An isoleucine on a helix of dynein light chain from Rhabditomorpha marks the middle of the site considered here, where the hydrophobic side chains of a 116-residue nanobody converge. All structures and binding outcomes below are computed predictions, not measurements.

The target sequence is: MSGRKLSIMAFGYMQKRRRSSARRKESRRWKEPPSKALRASQIEMKSSSLEDEMTSDAIQTLSDALDKGGIENDIATYMKSTFEKKYGNNWNCIVGRNFGSHLSCVEHVHLSVSKISVLLFRCE

The starting nanobody is: EVQLQASGGGLVQAGGSLRLSCAASRSIRSFFEMGWYRQAPGKQRELVASIELLGTTNYPDSVKGRFAISRDNAENTVYLQMNSLKPEDTAVYYCNTKGFSGKDFWGQGTQVTVSS

Predicted starting complex, target first:
Amino acid sequence: MSGRKLSIMAFGYMQKRRRSSARRKESRRWKEPPSKALRASQIEMKSSSLEDEMTSDAIQTLSDALDKGGIENDIATYMKSTFEKKYGNNWNCIVGRNFGSHLSCVEHVHLSVSKISVLLFRCE
Amino acid sequence: EVQLQASGGGLVQAGGSLRLSCAASRSIRSFFEMGWYRQAPGKQRELVASIELLGTTNYPDSVKGRFAISRDNAENTVYLQMNSLKPEDTAVYYCNTKGFSGKDFWGQGTQVTVSS
């Protein structure tokens, strides 16, 4: 298997379609800041083909974007622009609740927080 | 891969303090979580403290309030401050990192001995 990765994913938007996620490795669960504001500790990494430090930056960047607030497009714009400034290349970002996708990309990271999925990727 | 060097152990009287250090051979910003575990003879290794990428810390009740984990990204080092030590804290202490691939990395242990 070539490493692990198939880069794929996500777009469209249709809704309402779900799937189950049997996350194991319960690495850690919700444990404190009582708020319901989306907290960094609730950000789950679903998959990543990025180097580890870049994956950390994506998680931190999403945390920063959520603290600023805004609608899904604001989060996507912030993720894209922050990564382009820091790492170069053309990055793309999709943020939404329910969507399907099938993409050929060079690098990606898929994060989720609450009911929102965030897919940050570049194709070239 | 990554090498972790734990140091700072030693002999200390009950009630005393020690500070353990764990130096990493690469940026600790590349790990999802870092932590300290300990193992006393004949017992299973147990978590003592952890710190997540975004700063959240976790402690078991047996050390909460007495031990504090912290990190220094510039020096690629994680610390464990241990206060109010008790004889039951005697163990070999190991530092650990968890990467995003799910793989754990472990340092060599450092002995902490607390005399009554």

Residues are numbered sequentially along each chain, not by an antibody scheme. That isoleucine is target Ile59, touched by binder Leu53 and Leu54 from the CDR2 loop and Phe100 from CDR3. Binder Arg29, in CDR1, meets acidic residues along the same helix. Each variant makes one edit to the baseline, the best design so far.

## Glutamate 52 to tyrosine

The glutamate 52 to tyrosine edit compromises predicted affinity for the target. Binder Glu52, in CDR2, only grazes target Ser41, and the tyrosine variant has no reliable pose. The bulky ring or the lost negative charge could be responsible. The starting design remains the baseline.

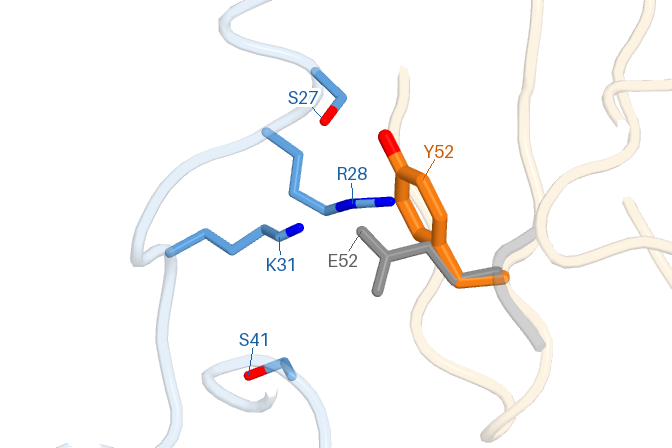
Glutamate 52 to tyrosine, with the old side chain in gray, the new one in orange, and target Ser27, Arg28, Lys31 and Ser41 in blue. Throughout, dashed lines are the polar contacts of just the one model drawn; only those that persist from model to model count as bonds in the text.

## Serine 27 to glutamine

Predicted binding by the serine 27 to glutamine variant trails that of the baseline. Binder Ser27, in CDR1, just brushes target Glu53, and with glutamine the nanobody cannot be placed with confidence. So faint a contact does little to explain the loss. Serine stays.

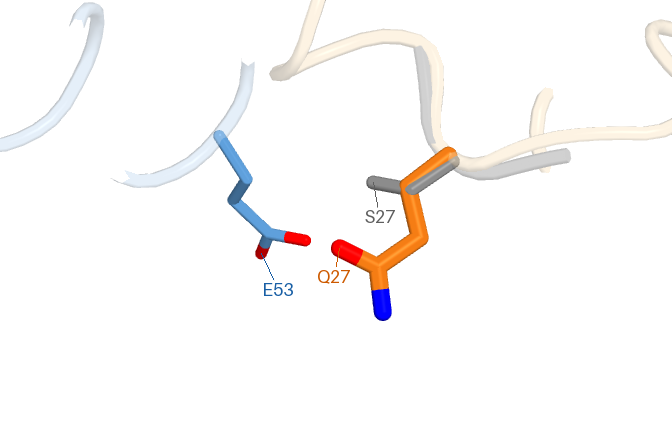
Serine 27 to glutamine, beside target Glu53.

## Phenylalanine 100 to aspartate

For the phenylalanine 100 to aspartate variant, computed affinity declines sharply. The binder's ring lies against target Met45, Asp52, Thr55, Ser56 and Ile59, whereas aspartate yields no dependable pose. The edit probably costs twice, removing a broad nonpolar surface and bringing a negative charge near target Asp52. It is dropped.

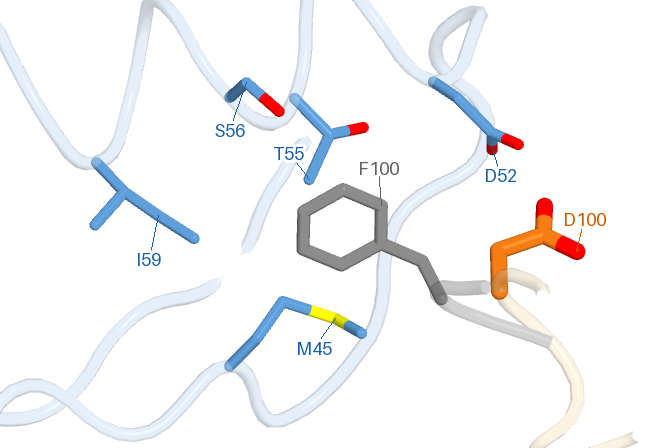
Phenylalanine 100 to aspartate, with target Met45, Asp52, Thr55, Ser56 and Ile59.

## Lysine 103 to arginine

The lysine 103 to arginine variant, set against the baseline, is predicted to be a stronger binder. Neither side chain at this CDR3 position keeps a steady hold on the target. Arginine retains the positive charge and spreads it over a flat guanidinium group, but the contacts do not explain the gain. Arg103 joins the baseline.

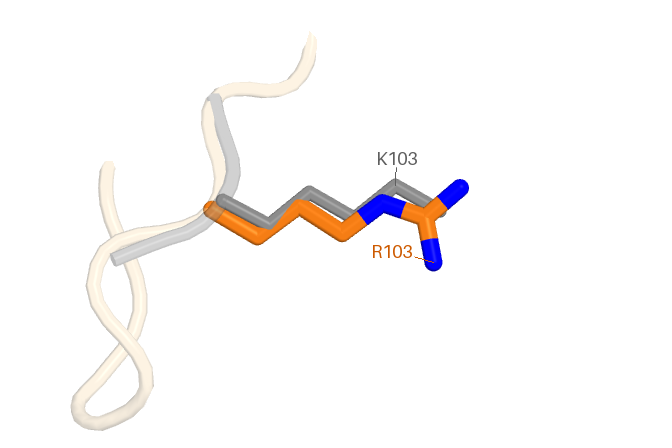
Lysine 103 to arginine, with no target residue close enough to draw.

## Leucine 54 to histidine

The leucine 54 to histidine edit severely compromises modelled affinity. In the baseline, binder Leu54 nestles among target Leu38, Ala40, Ile59, Gln60 and Ser63, bridging separate stretches of the chain. With histidine the pose is uncertain, suggesting that a flat, polar ring is a poor substitute for a branched hydrocarbon here. Leucine is kept.

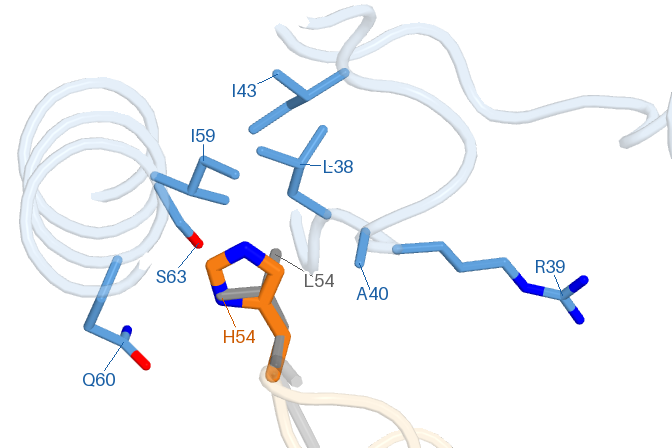
Leucine 54 to histidine, among target Leu38, Ala40, Ile59, Gln60 and Ser63.

## Leucine 54 to tyrosine

Predicted binding by the leucine 54 to tyrosine variant falls far behind that of the baseline. Leucine's seat between target Ala40 and Ile59 gives way to no convincing arrangement. Tyrosine offers ample nonpolar surface, so its length, rigid ring or hydroxyl is the likelier difficulty. The baseline stands.

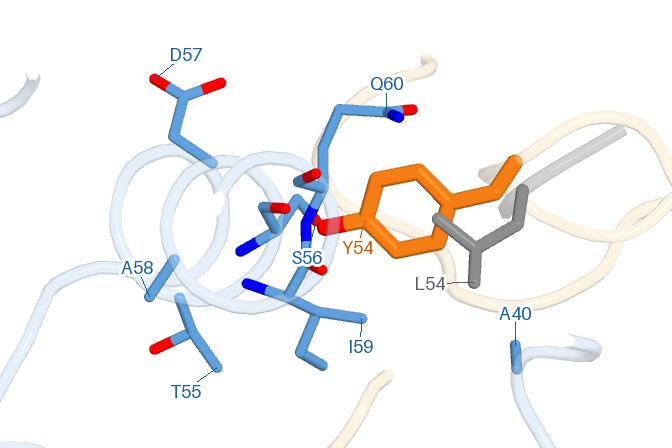
Leucine 54 to tyrosine, with target Ala40 and the stretch from Thr55 to Gln60.

## Glutamate 52 to aspartate

For the glutamate 52 to aspartate variant, predicted affinity improves. In the current baseline, binder Glu52 forms a hydrogen bond to the backbone of target Ala40. Aspartate preserves that bond and also packs against the alanine. Being one methylene shorter, it may let the surfaces sit closer while presenting the same carboxylate. Binder Asp52 is carried forward with Arg103.

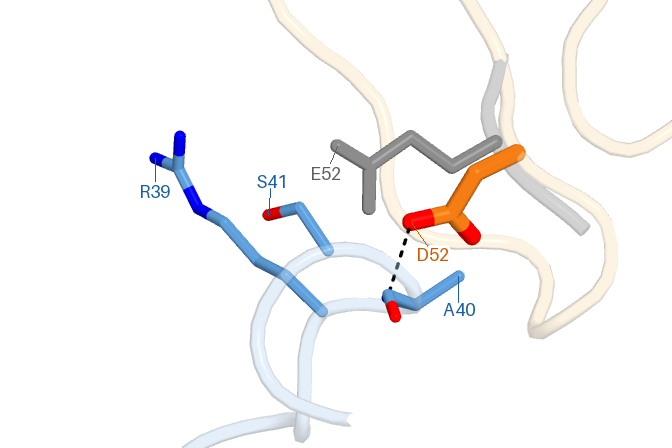
Glutamate 52 to aspartate, beside target Arg39, Ala40 and Ser41.

## Arginine 29 to isoleucine

The arginine 29 to isoleucine variant is expected to be a much weaker binder than the baseline. Binder Arg29 rests on target Glu53, forms salt bridges with Glu53 and Asp57, and makes a backbone hydrogen bond to Ser56. Isoleucine gives no trustworthy pose. Losing the salt bridges presumably outweighs any relief from removing a positive charge near target Lys86, and arginine stays.

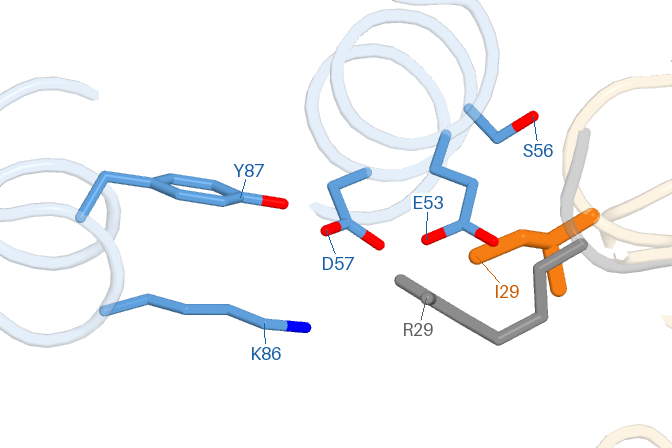
Arginine 29 to isoleucine, with target Glu53, Ser56, Asp57, Lys86 and Tyr87.

## Arginine 29 to phenylalanine

The arginine 29 to phenylalanine edit greatly reduces computed affinity. A phenyl ring could supply some packing, but it cannot pair with the charges on target Glu53 and Asp57, and no clear binding mode emerges. Together with the isoleucine result, this suggests that the acidic patch calls for a positive partner. The edit is set aside.

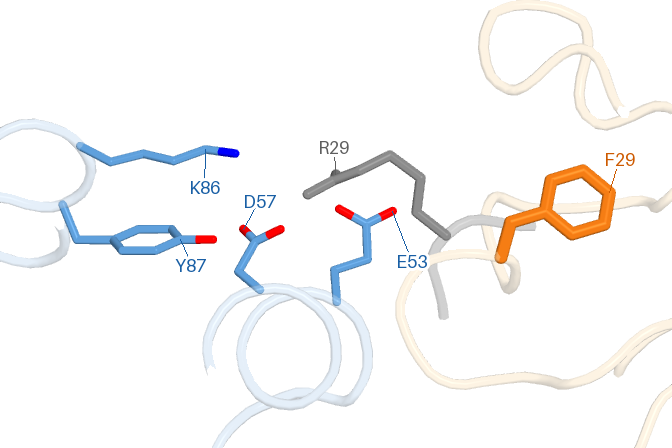
Arginine 29 to phenylalanine, with target Glu53, Asp57, Lys86 and Tyr87.

## Aspartate 52 to asparagine

Modelled binding by the aspartate 52 to asparagine variant trails that of the baseline by a wide margin. Binder Asn52 keeps neither the hydrogen bond nor the packing with target Ala40. The pose shifts, and binder Phe32 loses Ala40 as well. Because asparagine is nearly the same size as aspartate, the likely cause is chemical: a neutral amide accepts hydrogen bonds less strongly than a carboxylate. Aspartate remains.

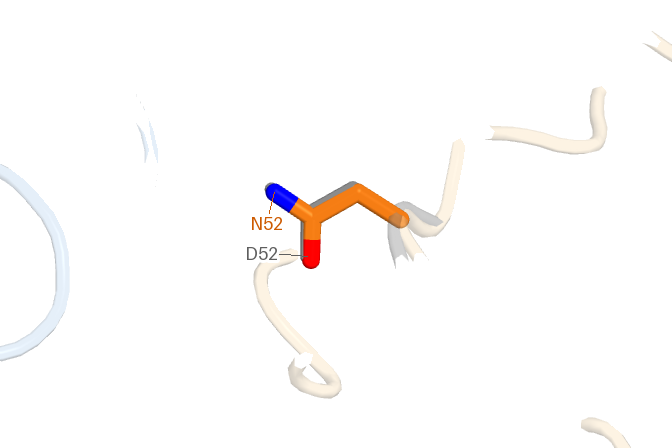
Aspartate 52 to asparagine, with no target residue near enough to show.

## Serine 30 to lysine

For the serine 30 to lysine variant, predicted affinity drops steeply. Binder Ser30, in CDR1, lightly touches target Asp52 and Glu53. Lysine might seem a natural partner for these acids, yet the variant has no well-defined pose. There may be too little room for a long side chain, though the contacts do not settle this. Serine is retained.

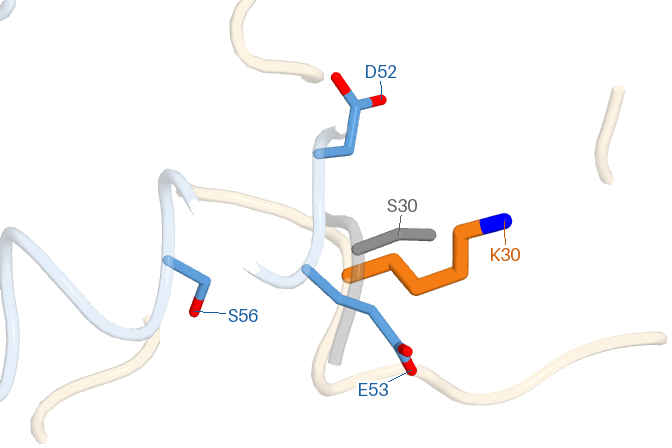
Serine 30 to lysine, near target Asp52, Glu53 and Ser56.

## Leucine 54 to phenylalanine

The leucine 54 to phenylalanine variant, set against the baseline, is predicted to be a far weaker binder. Leucine's packing around target Ala40 and Ile59 is replaced by an uncertain placement. Phenylalanine has no polar group, so polarity alone cannot account for the trouble with rings here, and size or shape probably matters. Leucine stays.

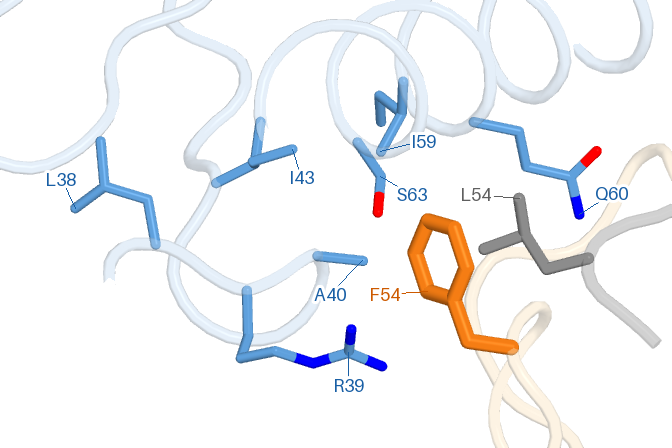
Leucine 54 to phenylalanine, among target Leu38, Ala40, Ile43, Ile59, Gln60 and Ser63.

## Phenylalanine 100 to methionine

The phenylalanine 100 to methionine edit heavily compromises expected affinity. Methionine is hydrophobic, but it yields no secure pose where the ring had covered the target patch between Met45 and Ile59. A slender, flexible chain apparently cannot stand in for a broad, rigid face. The baseline keeps Phe100.

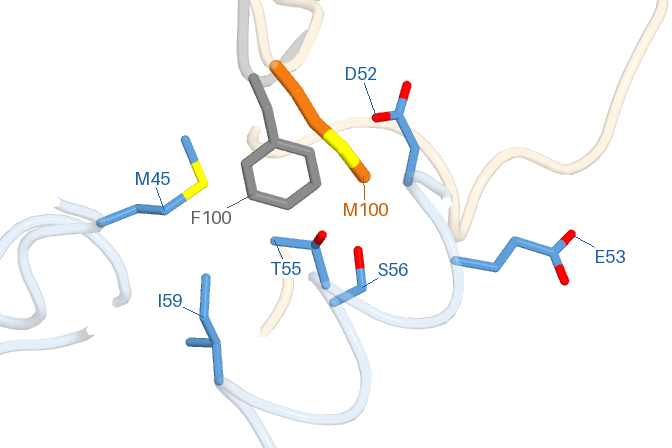
Phenylalanine 100 to methionine, with target Met45, Asp52, Thr55, Ser56 and Ile59.

## Leucine 54 to lysine

Computed binding by the leucine 54 to lysine variant lags far behind that of the baseline. The complex can no longer be modelled reliably. Lysine is flexible, but taking leucine's place beside target Leu38, Ala40 and Ile59 would probably strip water from its charge without supplying an acidic partner. The edit is dropped.

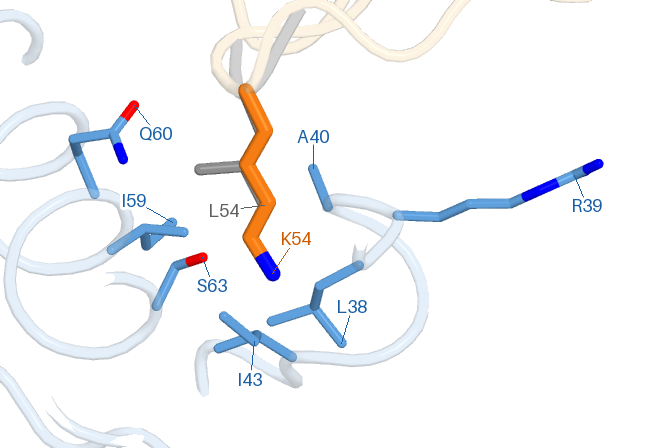
Leucine 54 to lysine, among target Leu38, Arg39, Ala40, Ile59, Gln60 and Ser63.

## Threonine 56 to valine

For the threonine 56 to valine variant, modelled affinity improves. Binder Thr56, in CDR2, hydrogen bonds to the backbone of target Leu38 and leans on Arg39. Valine swaps the hydroxyl for a methyl, giving up the bond but keeping the packing. Elsewhere, binder Leu54 gains contact with target Arg39, while binder Ser27 loses a hydrogen bond to target Glu53.

Better nonpolar packing around Arg39 may more than repay these losses, since a hydrogen bond can be worth little when water could supply it instead. Val56 enters the baseline alongside Asp52 and Arg103.

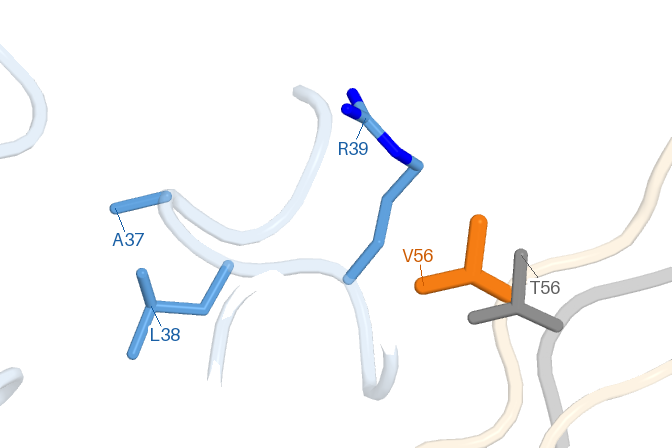
Threonine 56 to valine, beside target Ala37, Leu38 and Arg39.

## Phenylalanine 32 to isoleucine

The phenylalanine 32 to isoleucine variant is predicted to bind about as well as the baseline. Binder Phe32, in CDR1, covers target Ala40 and Ser41, while isoleucine reaches only Ala40. The Ser41 contact therefore seems dispensable, at least when the alanine stays covered. With no clear gain, the baseline keeps phenylalanine.

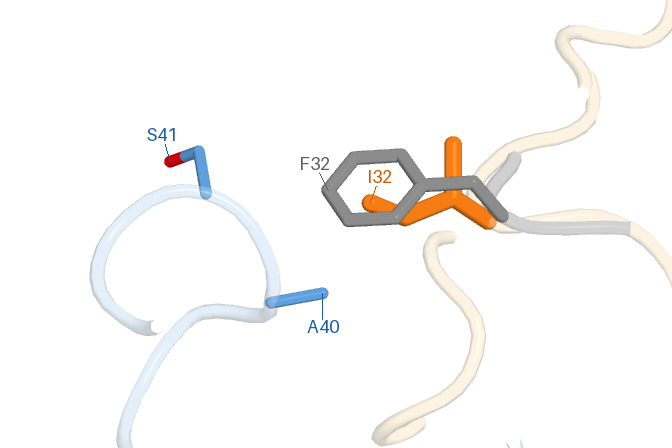
Phenylalanine 32 to isoleucine, with target Ala40 and Ser41.

## Aspartate 52 to asparagine, with Val56 present

The aspartate 52 to asparagine edit severely compromises predicted affinity in this baseline too. The hydrogen bond and packing with target Ala40 disappear, and the nanobody shifts. Binder Ser30, Phe32 and Leu54 lose their packing against target Asp52, Ala40 and Arg39, respectively, although binder Ser27 regains its hydrogen bond to target Glu53. The binder's aspartate, which is kept, appears to help position both CDR1 and CDR2.

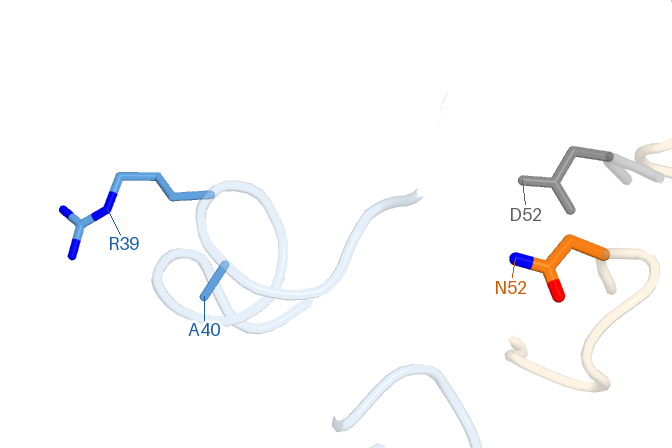
Aspartate 52 to asparagine, with target Arg39 and Ala40.

## Aspartate 52 to glutamine

Expected binding by the aspartate 52 to glutamine variant falls far short of the baseline's. Aspartate's hold on target Ala40 gives way to an unresolved pose. Glutamate, of similar length, can make the backbone hydrogen bond, so the missing charge is a better explanation than the extra reach. Aspartate stays.

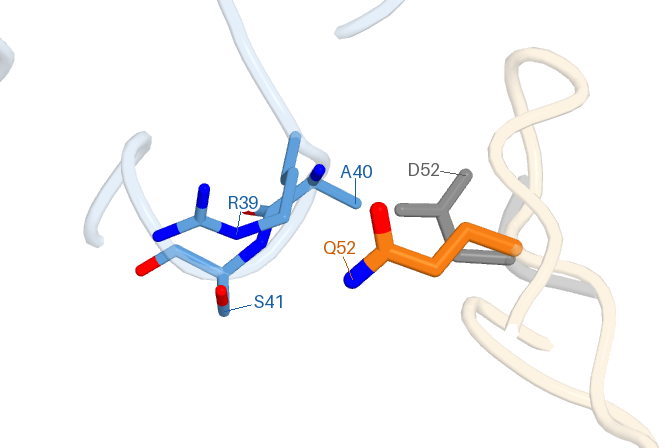
Aspartate 52 to glutamine, beside target Arg39, Ala40 and Ser41.

## Serine 27 to glycine

For the serine 27 to glycine variant, computed affinity declines. Serine's glancing contact with target Glu53 is gone, and glycine makes no lasting contact of its own. Added flexibility in CDR1 could contribute, but the contacts alone say little. The edit is not kept.

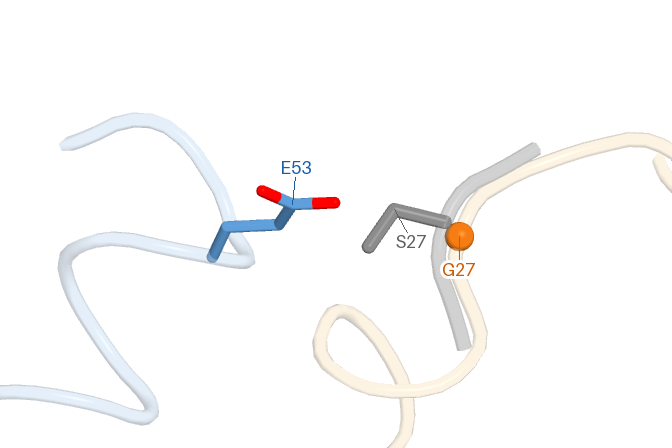
Serine 27 to glycine, beside target Glu53.

## The best design and what the target wants

The best design combines lysine 103 to arginine, glutamate 52 to aspartate and threonine 56 to valine. It is predicted to bind far better than the starting nanobody, with moderate confidence in the modelled interface.

Its sequence is: EVQLQASGGGLVQAGGSLRLSCAASRSIRSFFEMGWYRQAPGKQRELVASIDLLGVTNYPDSVKGRFAISRDNAENTVYLQMNSLKPEDTAVYYCNTKGFSGRDFWGQGTQVTVSS

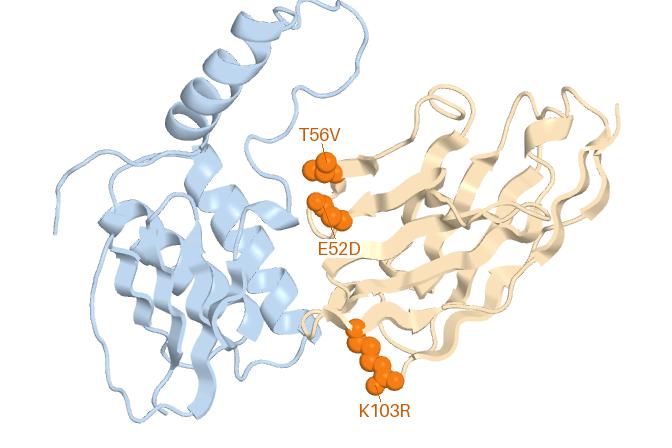
The whole final complex, with the target in pale blue, the binder in pale orange and the side chains that differ from the start as orange spheres.

The predictions favor a precisely shaped hydrophobic center around target Ile59, with an aromatic ring at binder position 100 and a branched aliphatic side chain, leucine, at 54. Binder Leu53 also packs there, though no variant tests it. Around that center they favor binder Arg29 facing target Glu53 and Asp57, a short carboxylate at binder position 52 against the backbone of target Ala40, and valine at binder position 56 against target Arg39. Elsewhere on the binder, position 32 accepts phenylalanine or isoleucine, serine fares best of the residues tried at 27 and 30, and arginine is preferred to lysine at 103 for no evident structural reason.

The edits to avoid, by these predictions, are rings or lysine at binder position 54, aspartate or methionine at 100, hydrophobic replacements at 29, neutral side chains at 52 and lysine at 30. Even a close chemical resemblance, such as asparagine's to aspartate, can carry a large predicted cost at this site.